# Mutational analysis of an antibody Fv against an alphaproteobacterial monooxygenase

Target monooxygenase (residues unprefixed): MGRVLAVVTYGLPEGTSREAAVQMFRDSIPRYMATEGLLRKNVLYREGLGGGAYLWESQEAAEAAYNPEWVAYMTEKYNQPPTVEFYEMPITMDREYDTVYDEGAVADAAE

Starting Fv (heavy chain H:, light chain L:, each numbered sequentially): VH: QVQLQQSGPDVVRPGVSVKISCKGSGYTFTDNFMHWVKQSHAKSLEWIGVINPNNGNTKYNQKFKGKAAITVDKSSSTAYLELARLTSEDSAIYYCASLIFSTKTYYWGQGTSVTVSS VL: DIVLTQSPATLSVTPGDSVSLSCRASQTLYSSVHWYQQKSHESPRLLIKYAKTLVSGIPSRFSGSGSGTDFTLSINSVETEDFGMYFCQQTREFPLTFGAGTKLELK

The predicted pose of the binder on its target:
């Protein structure tokens, strides 16, 4: 039931422009829009660093996505390992769409 | 149906090499990493390493570097484990296992017994 | 390397008893721990994935709990078919590692 945030960062190849990085992120849109269990991705960028804040529907979905096989793939691709951290997200307040997700309210309704 | 079919048992002399096969079927072989695991006497399980079948890249447990070599043949959907310069400590059951991403489940081969006669 | 410590090494029970098997990790795994049953002359059989998720086809008397570093496999009302070895495995990082196992045996 519990939503999970995965915060992922990785080093971009030396000399990667912001424009090149953004195009890489843009090219990934179809894949992430089709990813089962992923509720939201906020792309993260700063010079030398790419990543995402990924809202997953469950801990299992998040951990299966960021498994050691994926870490090995990313390490080869970017010549250094990514950083992955997981956080429970019991409450999501979204003022852009004027919605609130509260796992306590969902659990009570299921009863 | 996901199936990992391993080669039959081997009895070998010390000092030689053995090559074990693992044929995957019922899934896309090149999309899923293939792992090898050793189970020695007293039932302990040790991860040997993994191969990405798409590009042949490997990662090994440091304990098995120089002992184990993992390869694949994409055209036959088969992974291989080669064990070099065998000693009695290499006598074990060797398993292949693959994480099938769609089910998030590791499937295991039936195991291959290697016996190094002293 | 992540060390998994299983306890007890052996658990002797009578059918109908309820039992808990422990797996402790040397660092956080979040929920990337899996539980296997292994009977004589068989490959490991996955029971529980990601600490708590019962694998399809596994009897509901098996359950998993825990997160972080402390994990438990519980068997409610042991049946004679449940005797054998039980292993935990972590898949948080390479090298993948296993616990030494708990033998569940008839008292």
């Amino acid at each position: 039931m519990g939503r999970v945030l995965a915060v992922v960062t990785y080093g971009l190849p030396e000399g990667t422009s912001r424009e090149a990085a953004v195009q890489m992120f843009r090219d990934s849109i179809p894949r992430y829009m089709a990813t089962e269990g992923l509720l939201r991705k906020n792309v993260l960028y700063r010079e030398g660093l790419g990543g995402g804040a990924y809202l997953w529907e469950s801990q299992e979905a998040a951990e299966a996505a960021y498994n050691p096989e994926w870490v090995a793939y990313m390490t080869e691709k970017y010549n250094q390992p990514p950083t992955v951290e997981f956080y429970e997200m019991p409450i999501t307040m979204d003022r852009e769409y004027d919605t609130v997700y509260d796992e306590g309210a969902v659990a009570d309704a299921a009863e | 149906q996901v199936q990992l079919q391993q080669s039959g048992p081997d009895v070998v002399r010390p000092g030689v090499s053995v090559k074990i096969s693992c044929k995957g079927s019922g899934y896309t072989f090149t999309d899923n990493f293939m792992h090898w695991v050793k189970q020695s006497h007293a039932k302990s399980l040790e991860w040997i390493g993994v191969i990405n079948p798409n590009n042949g890249n490997t990662k090994y447990n440091q304990k098995f570097k120089g002992k184990a070599a993992i390869t694949v043949d994409k055209s036959s959907s088969t992974a291989y484990l080669e064990l070099a310069r065998l000693t009695s400590e290499d006598s074990a059951i060797y398993y292949c296992a693959s994480l099938i991403f769609s089910t998030k489940t590791y499937y295991w081969g039936q195991g291959t017994s290697v016996t190094v006669s002293s | 390397d992540i060390v998994l410590t299983q306890s007890p090494a052996t658990l002797s029970v009578t059918p109908g008893d309820s039992v808990s098997l422990s797996c402790r990790a040397s660092q956080t795994l979040y929920s990337s721990v899996h539980w296997y049953q292994q009977k004589s002359h068989e490959s490991p059989r996955l029971l529980i994935k990601y600490a708590k998720t019962l694998v399809s086809g596994i009897p509901s008397r098996f359950s998993g709990s825990g997160s972080g570093t402390d994990f438990t496999l519980s068997i409610n009302s042991v049946e004679t078919e449940d005797f054998g070895m039980y292993f935990c495995q972590q898949t948080r990082e390479f090298p993948l590692t296993f616990g030494a196992g708990t033998k569940l045996e008839l008292k």

All structures and binding effects described here were computed rather than measured.

## Trial 1. L:S31Y

Benchmarked against the starting design, L:S31Y ranked far lower for predicted binding. In CDR-L1, L:S31 had hydrogen-bonded to E63 through its backbone. The variant could not be placed reliably on the target, perhaps because a bulky ring left this loop too little room to approach.

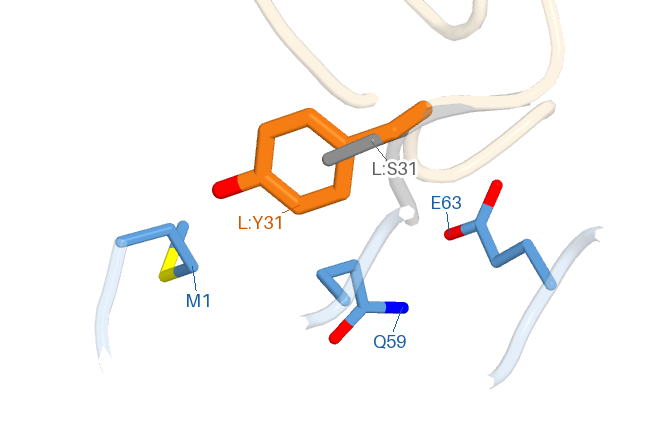
L:S31Y near target M1, Q59 and E63, with the old side chain gray, the new one orange and target residues blue. Dashes in these pictures mark polar contacts in a single prediction; a bond that most other predictions lack is treated as absent in the text.

## Trial 2. L:S32N

For L:S32N, binding was expected to be much weaker than the starting design's. L:S32 had engaged E63 through both backbone and side chain, and the variant yielded no dependable pose. Asparagine can also donate hydrogen bonds, but its longer reach may not have suited this geometry.

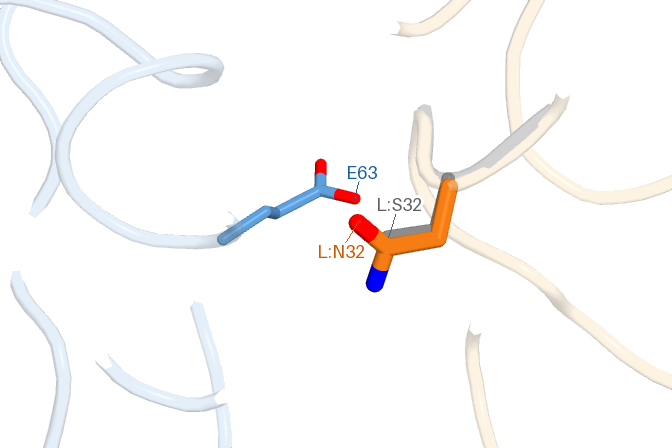
L:S32N near target E63, with the variant laid onto the earlier design's pose.

## Trial 3. H:N55S/L:Y30M

With H:N55S/L:Y30M, predicted affinity rose, and this variant became the current lead. In CDR-H2, H:S55 hydrogen-bonded to E76, which the asparagine had only grazed, and H:N52 joined it. In CDR-L1, the flexible L:M30 kept the tyrosine's packing against F86 and added E63.

Elsewhere, H:K104 traded contact with A64 for a salt bridge to E36, while the H:Y106–E69 hydrogen bond and L:K49–E60 salt bridge disappeared. Neither mutation could be credited alone.

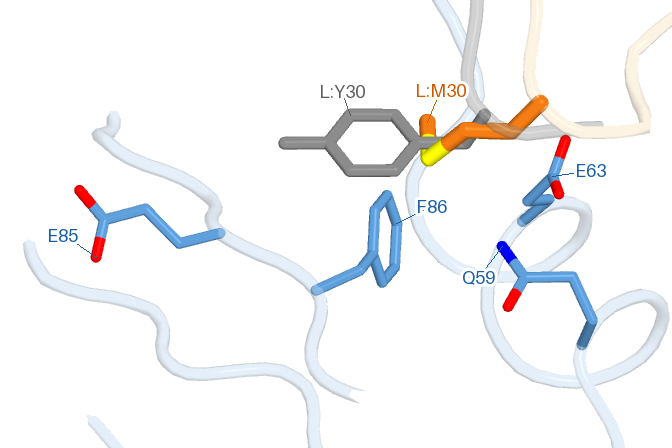
L:Y30M near target Q59, E63, E85 and F86.

## Trial 4. H:N57S

H:N57S seemed not to matter for predicted binding and was not retained. The CDR-H2 asparagine had rested against E76, whereas the shorter serine scarcely reached it. That packing was apparently dispensable, perhaps because H:N52 and H:S55 already held the glutamate.

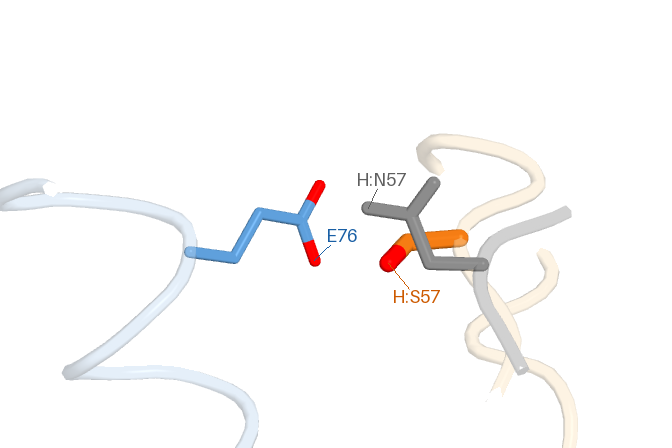
H:N57S near target E76.

## Trial 5. L:M30L/L:T91S

Swapping in L:M30L/L:T91S left the Fv a weaker predicted binder than the current lead. Leucine, shorter and branched, kept methionine's contact with E63 but lost F86, while L:91 in CDR-L3 remained marginal to P68. The H:K104–E36 salt bridge and L:Y50–E63 packing also disappeared, so the loss of F86 was only one plausible cause.

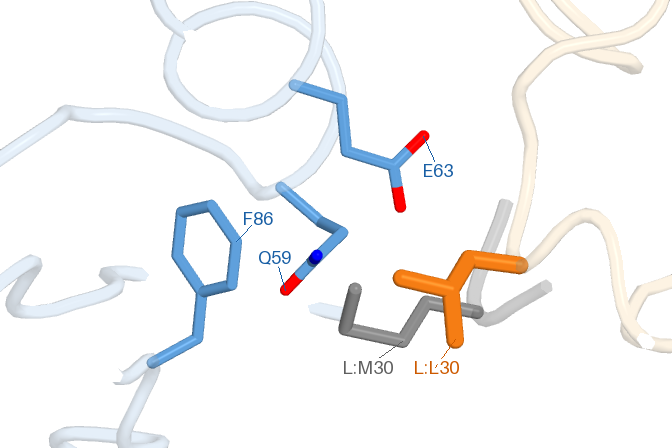
L:M30L near target Q59, E63 and F86.

## Trial 6. L:S32N/L:E93D

Following L:S32N/L:E93D, the modelled complex showed impaired binding relative to the current lead. L:N32 merely brushed E63 and A64, forfeiting the serine's hydrogen bonds, while L:93 in CDR-L3 stayed peripheral to P68. New heavy-chain packing against R31, E69 and A72 did not compensate, and the L:M30–F86 and H:K104–E36 contacts were lost. Together with trial 2, this implicated L:S32N.

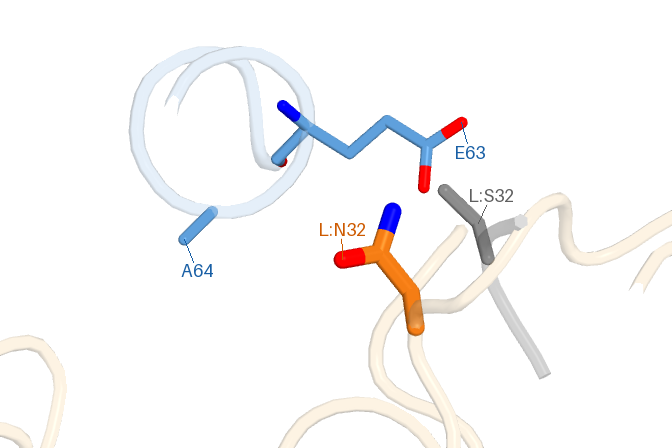
L:S32N near target E63 and A64.

## Trial 7. L:T91I

Compared with the current lead, L:T91I ranked about equally for predicted binding and was set aside. Threonine and isoleucine each made only glancing contact with P68, suggesting that neither the hydroxyl nor added hydrophobic bulk contributed much.

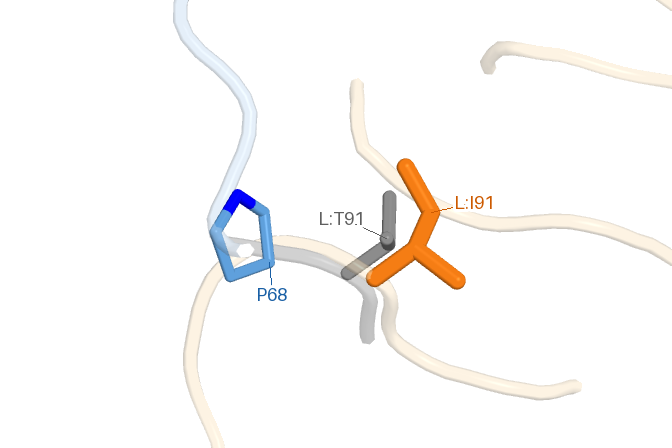
L:T91I near target P68.

## Trial 8. H:K104G/L:S31A/L:T91S/L:F94I

For H:K104G/L:S31A/L:T91S/L:F94I, expected binding was far weaker than the current lead's, and no reliable pose emerged. Glycine removed the CDR-H3 charge that had paired with E36, and isoleucine replaced the CDR-L3 ring that had covered P68 and E69. Either loss could have mattered, but their effects were inseparable from the smaller changes at L:31 and L:91.

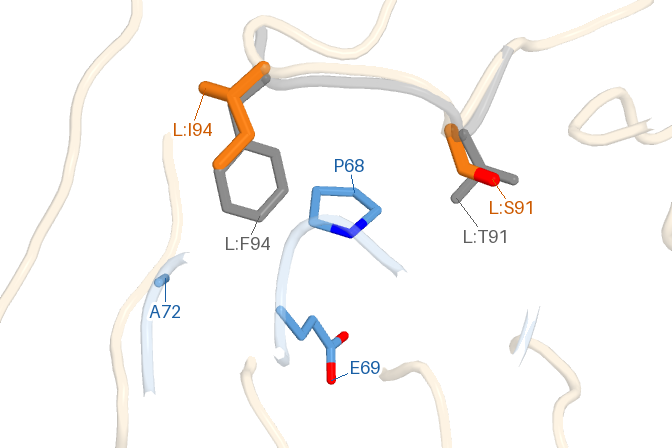
L:F94I and L:T91S near target P68, E69 and A72, with the variant laid onto the earlier design's pose.

## Trial 9. L:S31V

With L:S31V, predicted affinity increased, making this the current lead. Valine preserved the backbone hydrogen bond to E63, which required no hydroxyl, and added packing against Q59. Given the result with tyrosine, the site appeared to accommodate a compact nonpolar group but not a large ring.

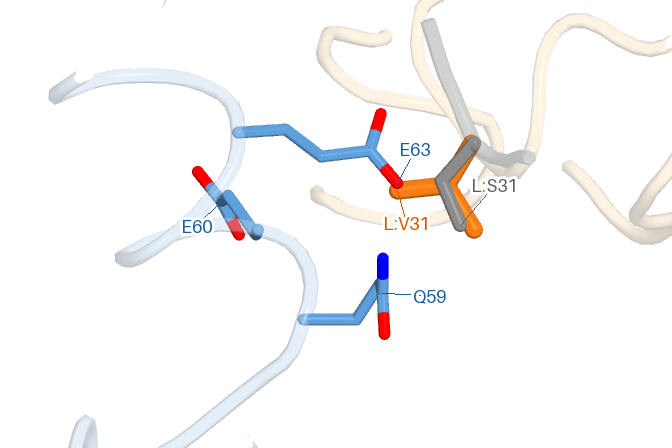
L:S31V near target Q59, E60 and E63.

## Trial 10. L:L29Y/L:Y50E

L:L29Y/L:Y50E appeared to hurt predicted binding severely, leaving the pose uncertain. L:Y50 in CDR-L2 had lain across E60, E63 and A64, so glutamate both removed an aromatic surface and introduced negative charge beside acidic residues. Repulsion was a plausible cause, although enlarging L:29, which had hardly contacted E63, might also have distorted CDR-L1.

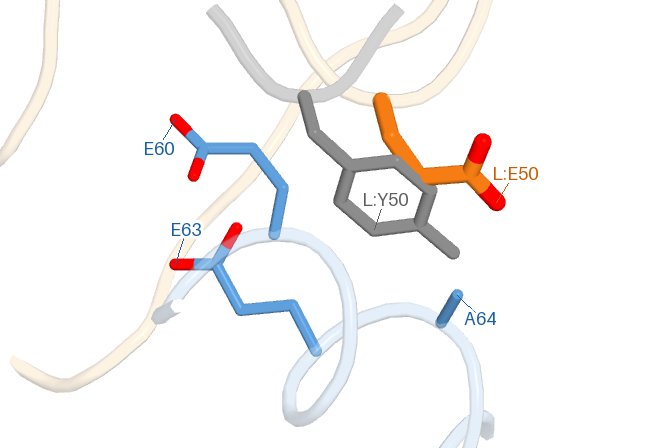
L:Y50E near target E60, E63 and A64.

## Trial 11. H:K104Y/L:S32A

Introducing H:K104Y/L:S32A made the Fv a much weaker predicted binder than the current lead. H:Y104 settled against T35, A64 and A65, whereas the lysine had by then only skimmed E36. However, L:A32, lacking a hydroxyl, lost its hold on E63. L:V31 also lost its E63 hydrogen bond and Q59 contact, and L:M30 left F86. Disruption of CDR-L1 probably outweighed the new packing, though neither mutation was tested alone.

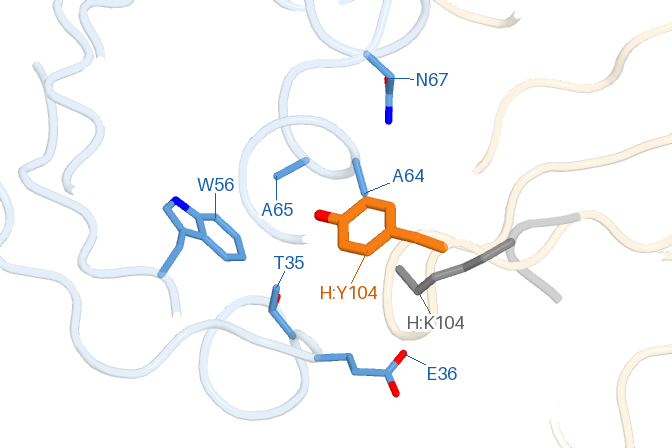
H:K104Y near target T35, E36, W56, A64, A65 and N67.

## Trial 12. H:N52S/L:T91S

After H:N52S/L:T91S, modelled binding was poorer than in the current lead. H:N52 had hydrogen-bonded to E76, but serine, presumably too short, made no persistent target contact. L:91 stayed at the edge of P68, and H:K104 gained contact with A64 without offsetting the decline.

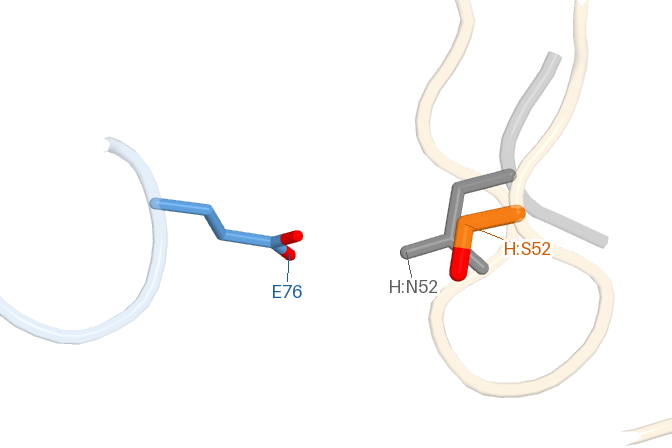
H:N52S near target E76.

## Trial 13. L:T91S

Set against the current lead, L:T91S alone ranked about equally for predicted binding and was not kept. Serine, like threonine, only grazed P68. This neutrality pointed to H:N52S as the cause of the decline in trial 12 and, less directly, to L:M30L in trial 5.

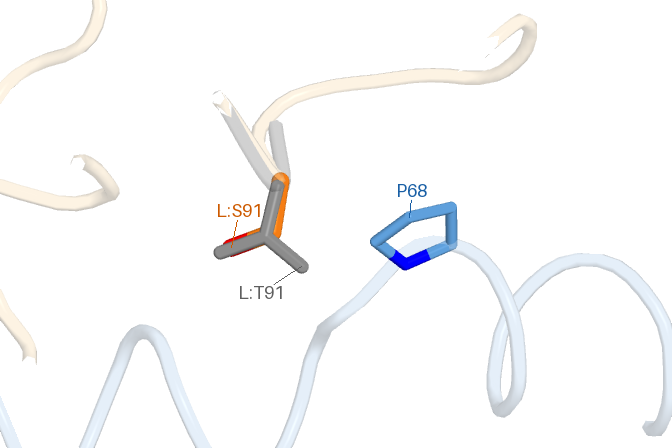
L:T91S near target P68.

## Trial 14. H:F33K/L:V31N

For H:F33K/L:V31N, binding was expected to be far weaker than the current lead's, and the Fv could not be positioned with confidence. H:F33 in CDR-H1 had packed against E69 and A72, and L:V31 against Q59. Lysine might have complemented E69 in charge, but both mutations replaced nonpolar packing groups with polar ones, and either could have been responsible.

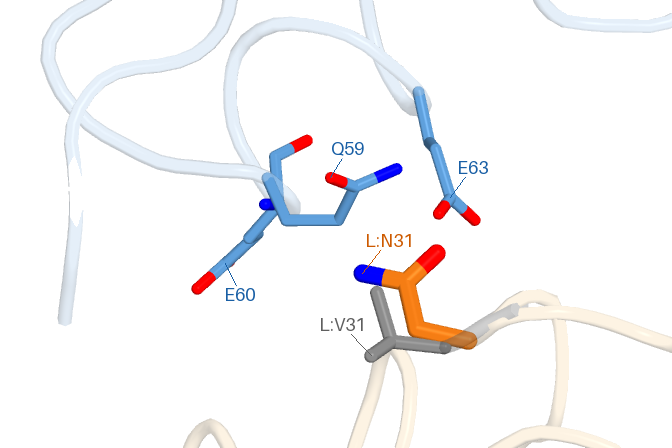
L:V31N near target Q59, E60 and E63, with the variant laid onto the earlier design's pose.

## Trial 15. H:F33I/H:N57D/H:L99F/L:S32F

With H:F33I/H:N57D/H:L99F/L:S32F, predicted affinity fell sharply below the current lead's, and no credible pose was obtained. The mutations removed the ring beside E69 and A72, placed an acid next to E76, enlarged a CDR-H3 residue bordering N67 and E69, and replaced the serine bonded to E63. Any might have contributed, although the last echoed earlier losses at L:32.

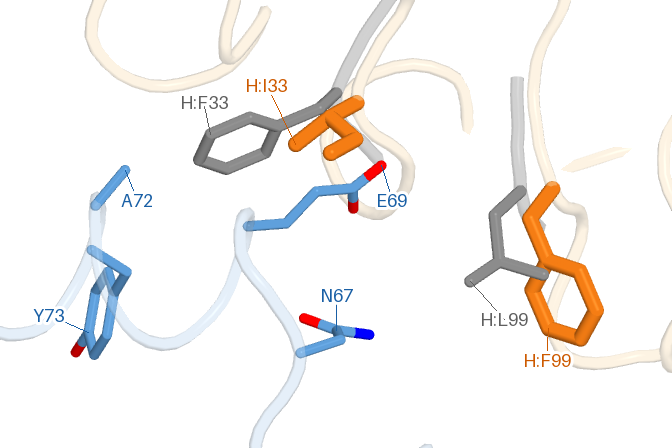
H:F33I and H:L99F near target N67, E69, A72 and Y73, with the variant laid onto the earlier design's pose.

## Trial 16. H:S55M

H:S55M seemed to hurt predicted binding relative to the current lead. Methionine could not reproduce the serine's hydrogen bond to E76 and made no lasting target contact. H:N52 and H:N57 also disengaged from E76, suggesting that a small polar residue here supported the whole CDR-H2 cluster.

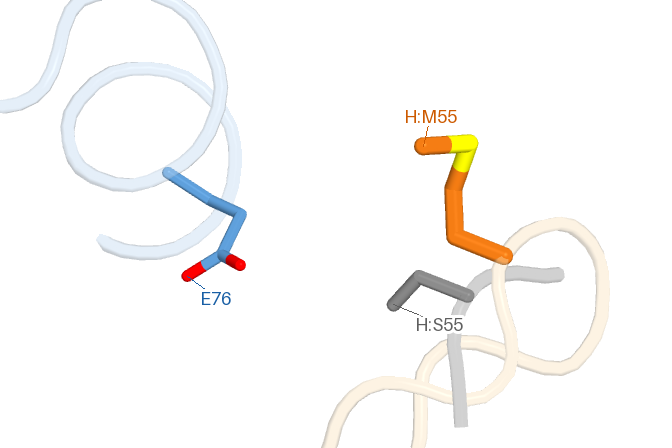
H:S55M near target E76.

## Trial 17. H:F101K/L:L29I/L:T91S/L:L96Y

Swapping in H:F101K/L:L29I/L:T91S/L:L96Y produced a stronger predicted binder, which became the current lead. In CDR-L3, L:Y96 reached P68, whereas the leucine had made no consistent target contact. H:101 remained out of contact, and L:29 and L:91 stayed marginal to E63 and P68, respectively. Aromatic packing against proline is often favorable and offered the most direct explanation, but L:L96Y was never isolated.

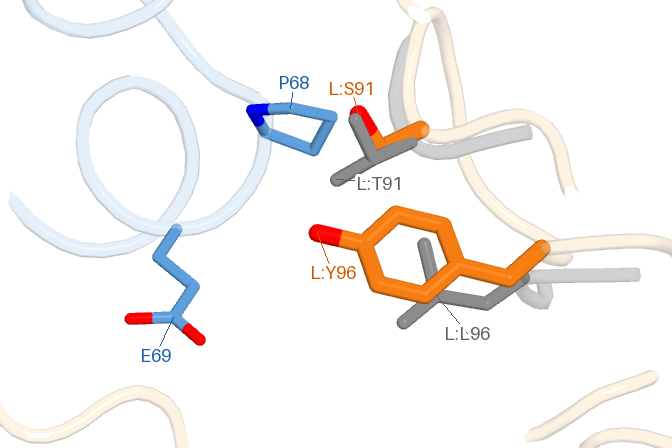
L:L96Y and L:T91S near target P68 and E69.

## The final design and the target's preferences

The best design combined the mutations of trials 3, 9 and 17. It ranked far above the starting Fv for predicted binding and had a confidently modelled interface.

Final Fv: VH: QVQLQQSGPDVVRPGVSVKISCKGSGYTFTDNFMHWVKQSHAKSLEWIGVINPNSGNTKYNQKFKGKAAITVDKSSSTAYLELARLTSEDSAIYYCASLIKSTKTYYWGQGTSVTVSS VL: DIVLTQSPATLSVTPGDSVSLSCRASQTIMVSVHWYQQKSHESPRLLIKYAKTLVSGIPSRFSGSGSGTDFTLSINSVETEDFGMYFCQQSREFPYTFGAGTKLELK

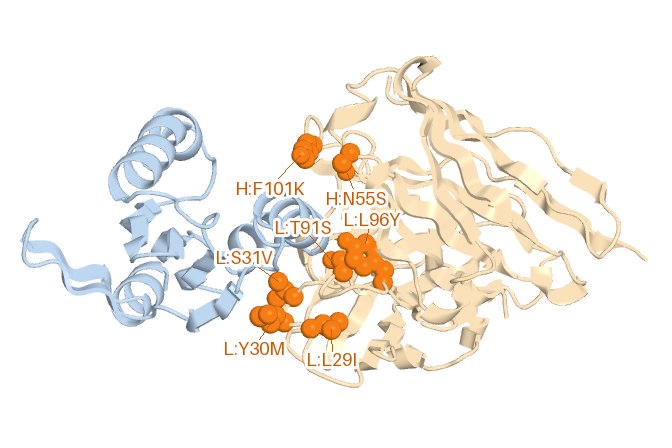
The final complex, with the target pale blue, the binder pale orange and side chains differing from the start shown as orange spheres.

The predictions favored hydrogen-bond donors of suitable length against this largely helical, acidic surface. E63 was held by L:S32 and the backbone of L:31, and E76 by H:N52 and H:S55, with H:N57 more dispensable. H:H35 bonded to E69, L:T53 to E60, and H:K104 formed a salt bridge with E36.

Around these polar contacts, the models favored compact valine at L:31 against Q59 and flexible methionine at L:30 reaching F86. Aromatic rings completed the interface: L:Y50 over E60, E63 and A64, H:F33 against E69 and A72, and L:F94 and L:Y96 at P68. Evidence for these rings and for L:M30 came from combined mutations, while L:91 tolerated serine, threonine or isoleucine.

The predictions disfavored every tested replacement of L:S32, a large ring at L:31, a shorter side chain at H:52 and a long nonpolar one at H:55. More tentatively, they argued against removing the interface rings or adding acidic residues beside the target's glutamates.